Designing a nanobody against an Sm domain-containing protein

The target is an Sm domain-containing protein from Sar, possibly a single domain of a longer chain. The site lies mostly on its strands, with neighboring loops and a little helix.

Target sequence: MVSSLVTEPLDLIRLSLDEQVFVKCRGNRELKGTLYAYDPHMNMVLGNVEETYYEEESKSNTQNSEKKLKKRRIEMLFLRGDLIILVKPAVKLGKST

Starting nanobody: QVQLVESGGGLVQAGGSLRLSCAVSGRTSDILFTGWFRQAPGKEREFVAGILWSFGFKYVADSAKGRFTISRDNAKNSVYLQMDSLKPEDTALYYCAAEGERDIVDLQDPSAYDYWGQGTQVTVSS

In silico complex, binder last:
Amino acid sequence: MVSSLVTEPLDLIRLSLDEQVFVKCRGNRELKGTLYAYDPHMNMVLGNVEETYYEEESKSNTQNSEKKLKKRRIEMLFLRGDLIILVKPAVKLGKST
Amino acid sequence: QVQLVESGGGLVQAGGSLRLSCAVSGRTSDILFTGWFRQAPGKEREFVAGILWSFGFKYVADSAKGRFTISRDNAKNSVYLQMDSLKPEDTALYYCAAEGERDIVDLQDPSAYDYWGQGTQVTVSS
């Protein structure tokens, strides 16, 4: 397996430009959308975003999805990097066999 | 700590063109995105176009796509809205706005912007 094209965290994000990404944010907020732009501080512009968040008390149920989820569509979202816990790029970097 | 001053509005015939300018001053390092909004009488403010300062990302609303172009001049700290093929329904007060210290911003939601200019009137006669 070769992943020599990715040497820094921003390389993974650069490879995801114009692709769908998943972003986990503080405050139980998740974003799924197309990455249109970013900067070295991980500030981002996402397009066609599905925003999902849920109420804290909902997580006391079993382990699943019946929480009070709130979803909305946002056509164009600016996101400061300070909110980001993780980014899951759509591009896979090599496969291990 | 950011000031925005719009200019370039006026009266124009349908099919005509105008170029709006937004001069940005003050602590410009506090802003990342500058947008144009418009408000017709009796309507809510509506996003028109915007630009990200750091790498020139541009976004134009569907109602203006193909007719309006946003640009910037870093030397003058200015953002421009070139409006071509104007229609009577483009008649509105046009505002320049900037996001401030917010962490997550719906770019089309006026309530997400902290800094606003006073607006410049655009009137398109048929």

Numbering is sequential along each chain, with no antibody scheme. Everything said here about structure and binding comes from computed predictions, not measurements. Each candidate edits the current lead, initially the starting nanobody.

1. Q108, in the binder's CDR3 loop, hydrogen-bonds to target E75. Would Q108P help or hurt the interaction? Prediction: Hurt. Proline loses that bond and only grazes target M76. Its ring may also constrain the backbone beside binder L107, which pairs with the target's strand.

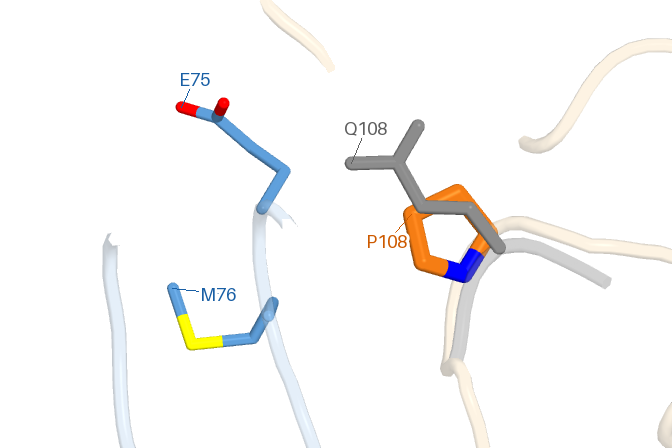
Q108P near target E75 and M76, with the old side chain gray, the new one orange and target residues blue. The close-ups each come from a single predicted structure, whose polar contacts are dashed; the discussion ignores those that don't recur across predictions.

2. S54, in CDR2, brushes target D39. Does S54N reduce affinity? Prediction: No, affinity seems steady. Asparagine is just as peripheral, and a salt bridge appearing between binder D103 and target R80 brings no evident benefit.

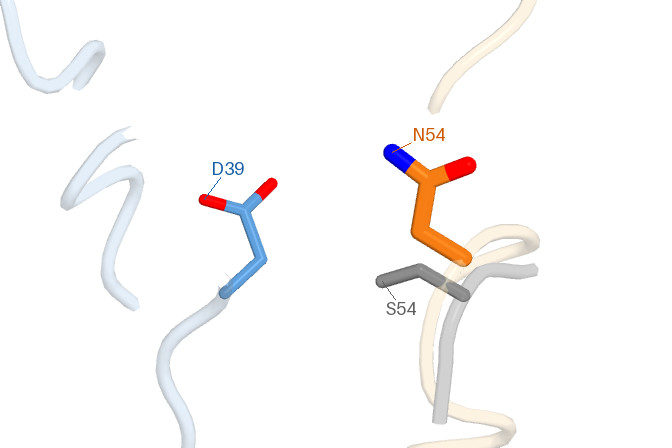
S54N beside target D39.

3. In CDR2, L52 packs against target V45 and F78, while Y59 rests on target M76 and E75, hydrogen-bonding to the latter. If built, would L52Y with Y59W beat the current lead at binding? Prediction: Probably not; it would fall short. Y52 leaves F78, touching target A37 and V45 and hydrogen-bonding to D39; W59 keeps only M76. Either larger ring could be a poor fit.

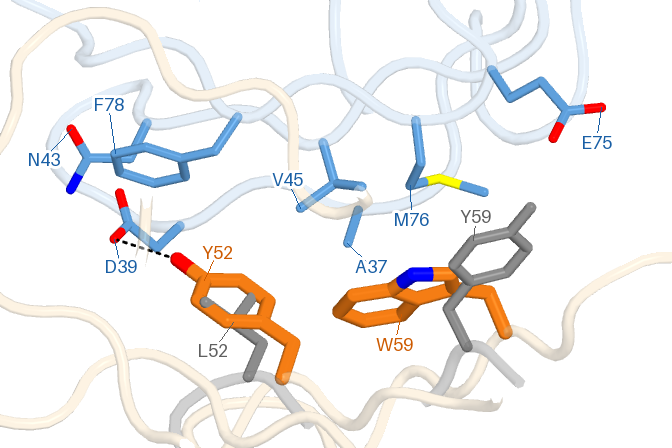
L52Y and Y59W with target A37, D39, N43, V45, E75, M76 and F78.

4. R102, in CDR3, skims target R80. Which way does affinity move with R102P? Prediction: Upward. Proline packs against target F78. It probably helps by adding nonpolar contact, removing a positive charge near R80 and stiffening the loop. This candidate becomes the current lead.

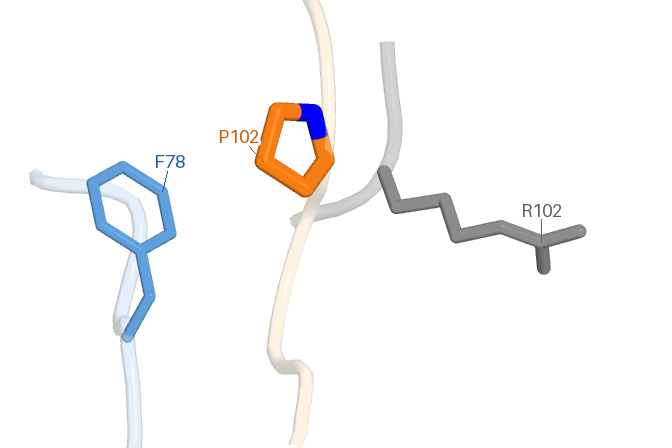
R102P beside target F78.

5. In CDR2, L52 contacts target V45 and F78, and F55 lies on target A37, Y38 and D39. Is L52V with F55M an upgrade for binding? Prediction: Yes, it's an upgrade. V52 keeps only F78, but M55 extends the old contacts to target N43, M44 and V45. Binder P102 gains a backbone hydrogen bond to target R80, while binder Y59 loses its bond to E75. Flexible methionine may follow the surface better than a ring, though the edits cannot be credited separately. Both join R102P in the current lead.

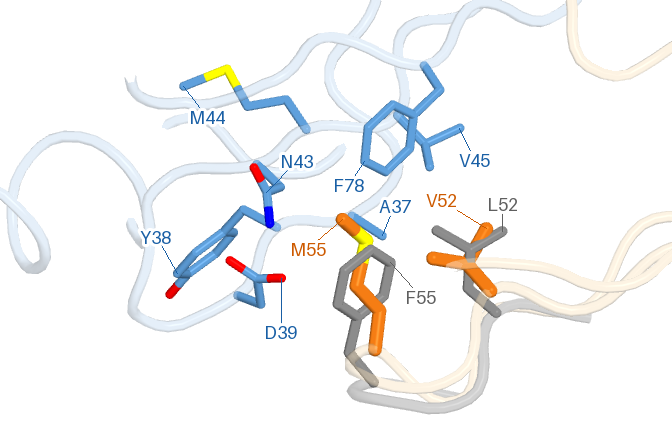
F55M and L52V with target A37, Y38, D39, N43, M44, V45 and F78.

6. F33, in CDR1, leans on target F78. Would F33I help or hurt the interaction? Prediction: Neither, really. Isoleucine also reaches F78, suggesting that this contact needs no aromatic ring.

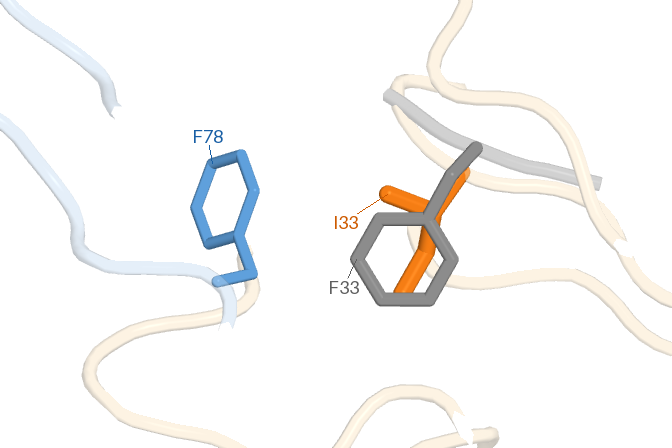
F33I beside target F78.

7. L32, also in CDR1, touches target F78. Does L32T reduce affinity? Prediction: No, affinity seems steady. The smaller, more polar threonine keeps the contact, so leucine's full bulk appears unnecessary.

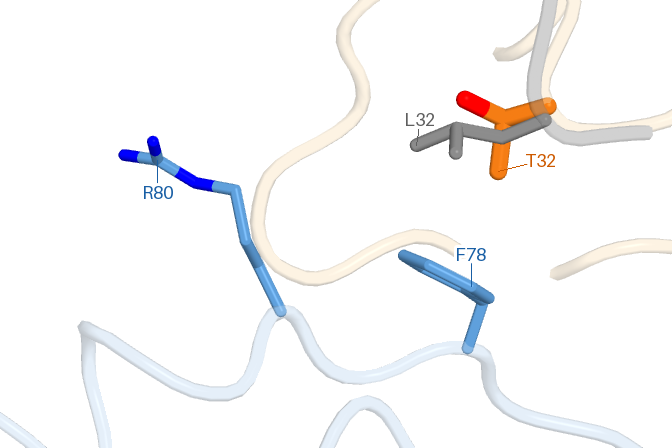
L32T near target F78 and R80.

8. Binder F33 packs against target F78. If built, would F33Y outdo the current lead at binding? Prediction: Probably not; they'd be even. Tyrosine preserves the packing, and its hydroxyl finds no hydrogen-bond partner on the target.

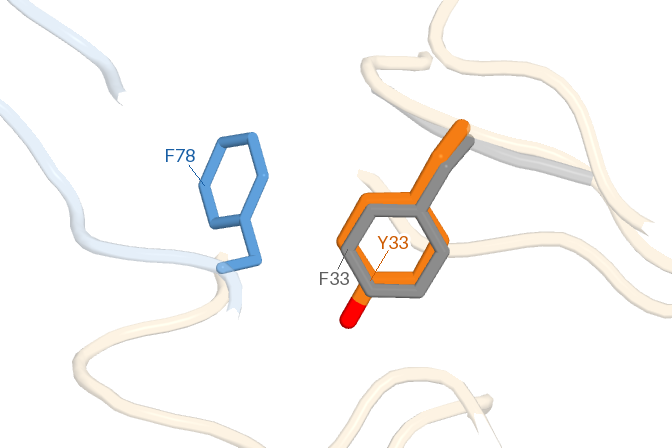
F33Y beside target F78.

9. F57, in CDR2, covers target Y36, A37, V45 and M76. Which way does affinity move with F57S? Prediction: Downward. Serine only grazes A37. Binder Y59 now reaches V45, but apparently cannot replace a ring spread across this largely hydrophobic patch.

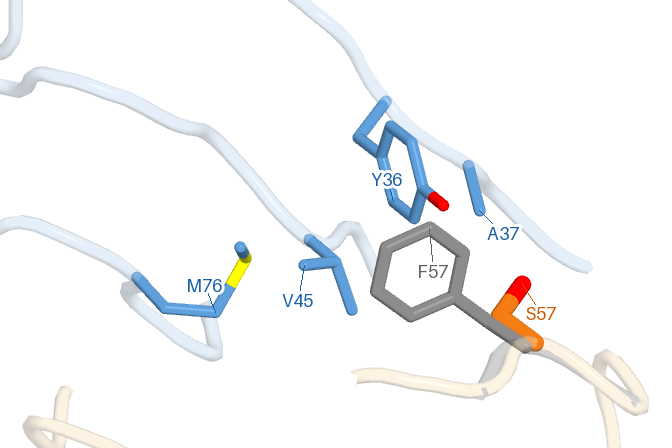
F57S with target Y36, A37, V45 and M76.

10. Binder M55 spans target A37 to D39 and N43 to V45, while binder Q108 now just brushes target E75 and M76. Is M55L with Q108P an upgrade for binding? Prediction: No, it's a large downgrade. Leucine loses N43 to V45, and proline only skims M76. Binder L107 also loses contact with target L77. Shorter reach at 55 may compound the cost of a proline that was already unfavorable alone.

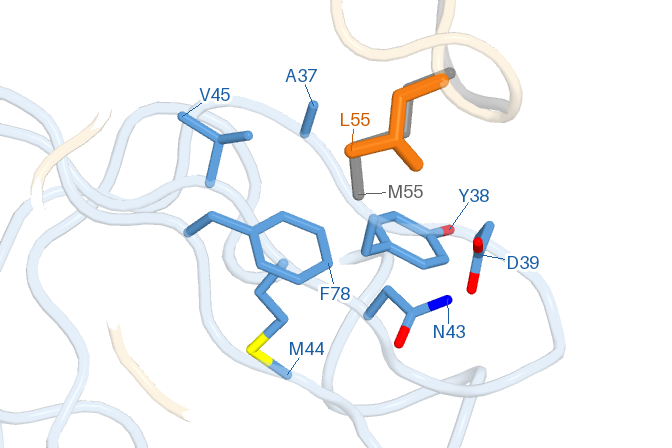
M55L with target A37, Y38, D39, N43, M44, V45 and F78.

11. Binder S54 now hydrogen-bonds to target D39, and D106, in CDR3, rests on target I74. Would S54I with D106E help or hurt the interaction? Prediction: Hurt, and badly. Isoleucine cannot make serine's bond and only brushes target D39 and N43. E106 keeps I74 and adds a salt bridge to target R72, but binder P102 loses its bond to target R80. The lost hydrogen bonds may matter, though neither edit can be blamed alone.

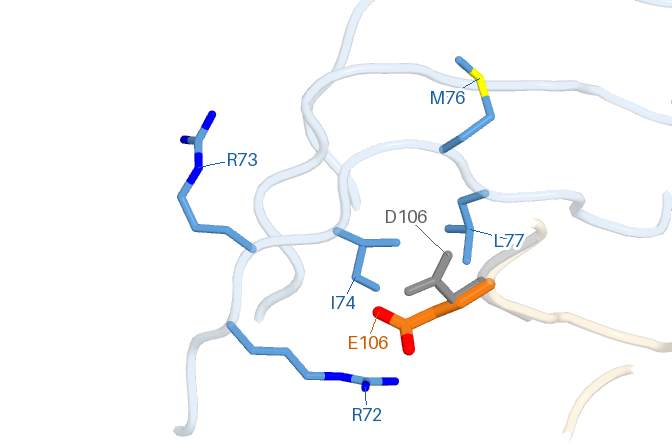
D106E with target R72, R73, I74, M76 and L77.

12. Binder M55 covers target A37 to D39 and N43 to V45, and V105, in CDR3, pairs backbone to backbone with target F78. Does M55L with V105A reduce affinity? Prediction: Yes, affinity seems to decrease. Alanine keeps the backbone bond, while leucine again loses N43 to V45. That points toward the branched side chain's shorter reach, although V105A may contribute.

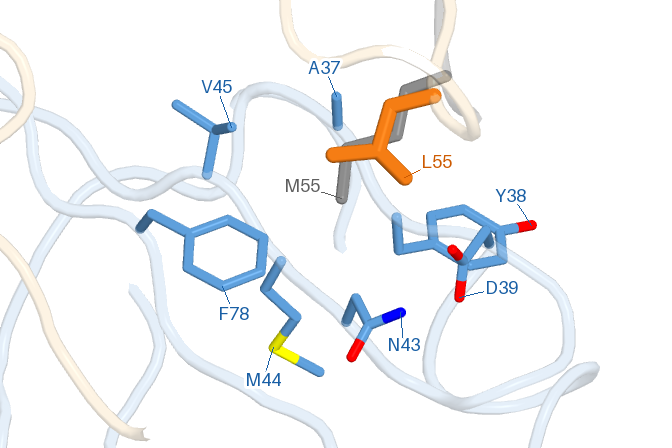
M55L among target A37, Y38, D39, N43, M44, V45 and F78.

13. Binder M55 lies across target A37 to D39 and N43 to V45. If built, would M55N beat the current lead at binding? Prediction: Probably not; it would fall short. Asparagine makes only glancing contact with A37 to D39 and V45. This lone edit suggests that the spot suits a long, nonpolar side chain.

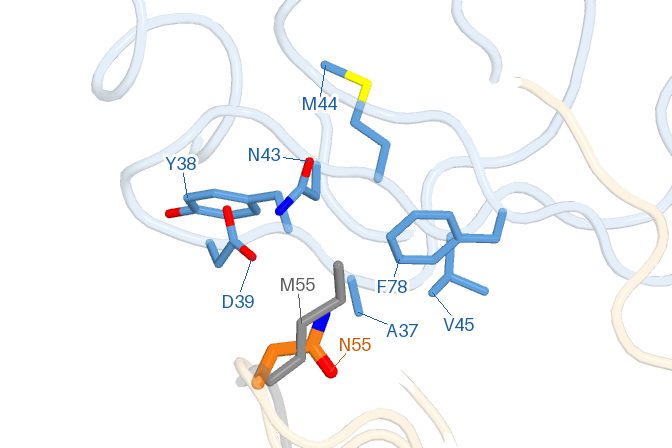
M55N with target A37, Y38, D39, N43, M44, V45 and F78.

14. Binder F33 touches target F78, and binder S54 hydrogen-bonds to target D39. Which way does affinity move with F33Y and S54F? Prediction: Nowhere; it stays put. Y33 keeps F78, and F54 spreads over target A37 to D39, N43, V45 and F78. Binder M55, however, gives up target D39, N43 and M44 while picking up L17. The new ring seems largely to take over surface its neighbor already covered, which may be why the lost hydrogen bond is tolerated.

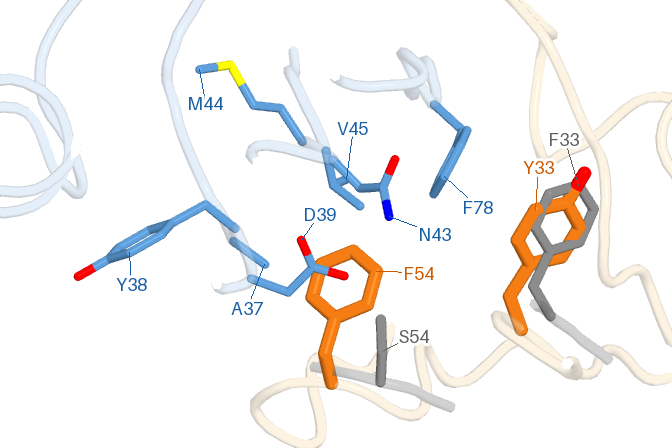
S54F and F33Y with target A37, Y38, D39, N43, M44, V45 and F78.

15. Binder F33 packs against target F78, and binder Q108 lightly touches target E75 and M76. Is F33W with Q108K an upgrade for binding? Prediction: No, it's a large downgrade. Tryptophan keeps F78, while lysine forms a salt bridge with E75 and packs against M76. These contacts do not explain the drop, and either edit could be responsible.

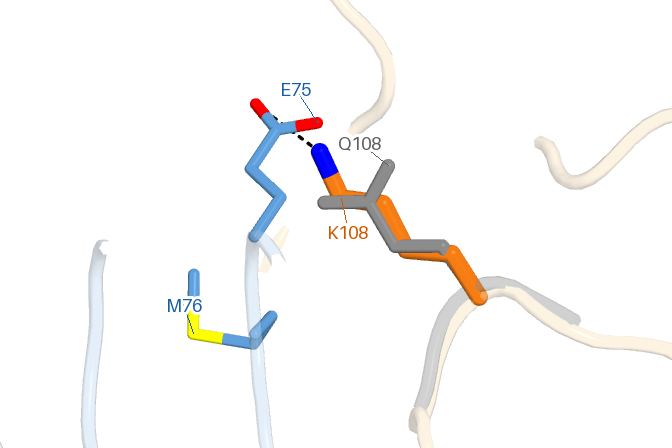
Q108K near target E75 and M76.

16. L107, in CDR3, nestles against target V45, M76, L77 and F78, with a backbone hydrogen bond to M76. Would L107V help or hurt the interaction? Prediction: Hurt. Valine keeps the backbone bond but loses V45 and L77, probably underfilling the space. Binder Y59 and Q108 regain hydrogen bonds to target E75 without rescuing it.

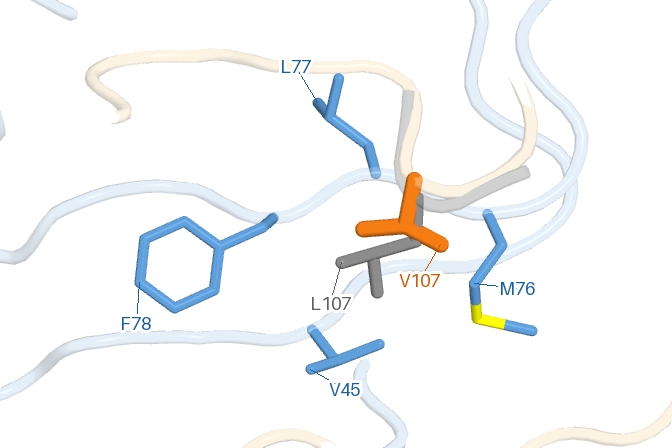
L107V with target V45, M76, L77 and F78.

17. Binder L107 sits among target V45, M76, L77 and F78, its backbone bonded to M76. Does L107F reduce affinity? Prediction: Yes, affinity seems to decrease sharply. Phenylalanine retains all these contacts, and binder Y59 and Q108 again bond to target E75, so contacts alone offer no explanation. Taken with valine, the result suggests a space fitted to leucine's size and shape.

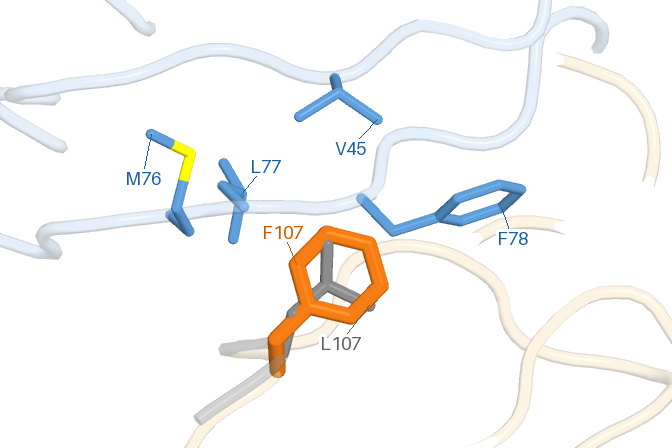
L107F with target V45, M76, L77 and F78.

The best design is candidate 5, carrying L52V, F55M and R102P. It is predicted to bind far better than the starting nanobody, and its interface is modelled with confidence.

Final nanobody: QVQLVESGGGLVQAGGSLRLSCAVSGRTSDILFTGWFRQAPGKEREFVAGIVWSMGFKYVADSAKGRFTISRDNAKNSVYLQMDSLKPEDTALYYCAAEGEPDIVDLQDPSAYDYWGQGTQVTVSS

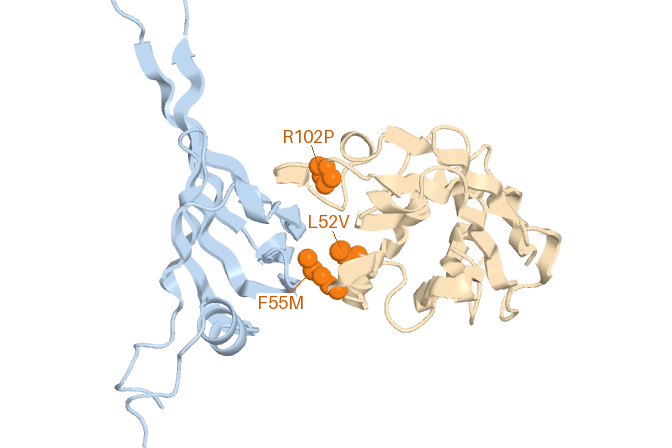
The final complex, with the target pale blue, the binder pale orange and side chains that differ from the start as orange spheres.

The predictions favor a binder whose CDR3 runs along the target's strand, with the backbones of L107, V105 and D103 bonded to target M76, F78 and R80. Proline is favored over arginine at binder 102, and leucine over both valine and phenylalanine at 107. Binder I104 adds hydrophobic packing against target C25, L77, L79 and L83, though no alternative was tried there.

In CDR2, the predictions favor a long, flexible, nonpolar methionine at 55, introduced together with a small valine at 52, and a broad hydrophobic ring at 57 over target Y36, A37, V45 and M76. There is more freedom at binder 32 (leucine or threonine), 33 (phenylalanine, isoleucine or tyrosine) and 54 (serine, asparagine or phenylalanine in the settings tried).

The models argue against short polar residues at binder 55 or 57 and proline at 108. Leucine at 55, and larger rings at 52 and 59, also fare poorly, though only tested in pairs. Added salt bridges to target R72, E75 or R80 never accompany a predicted gain, so this site appears to reward well-fitted nonpolar side chains more than extra charge pairs.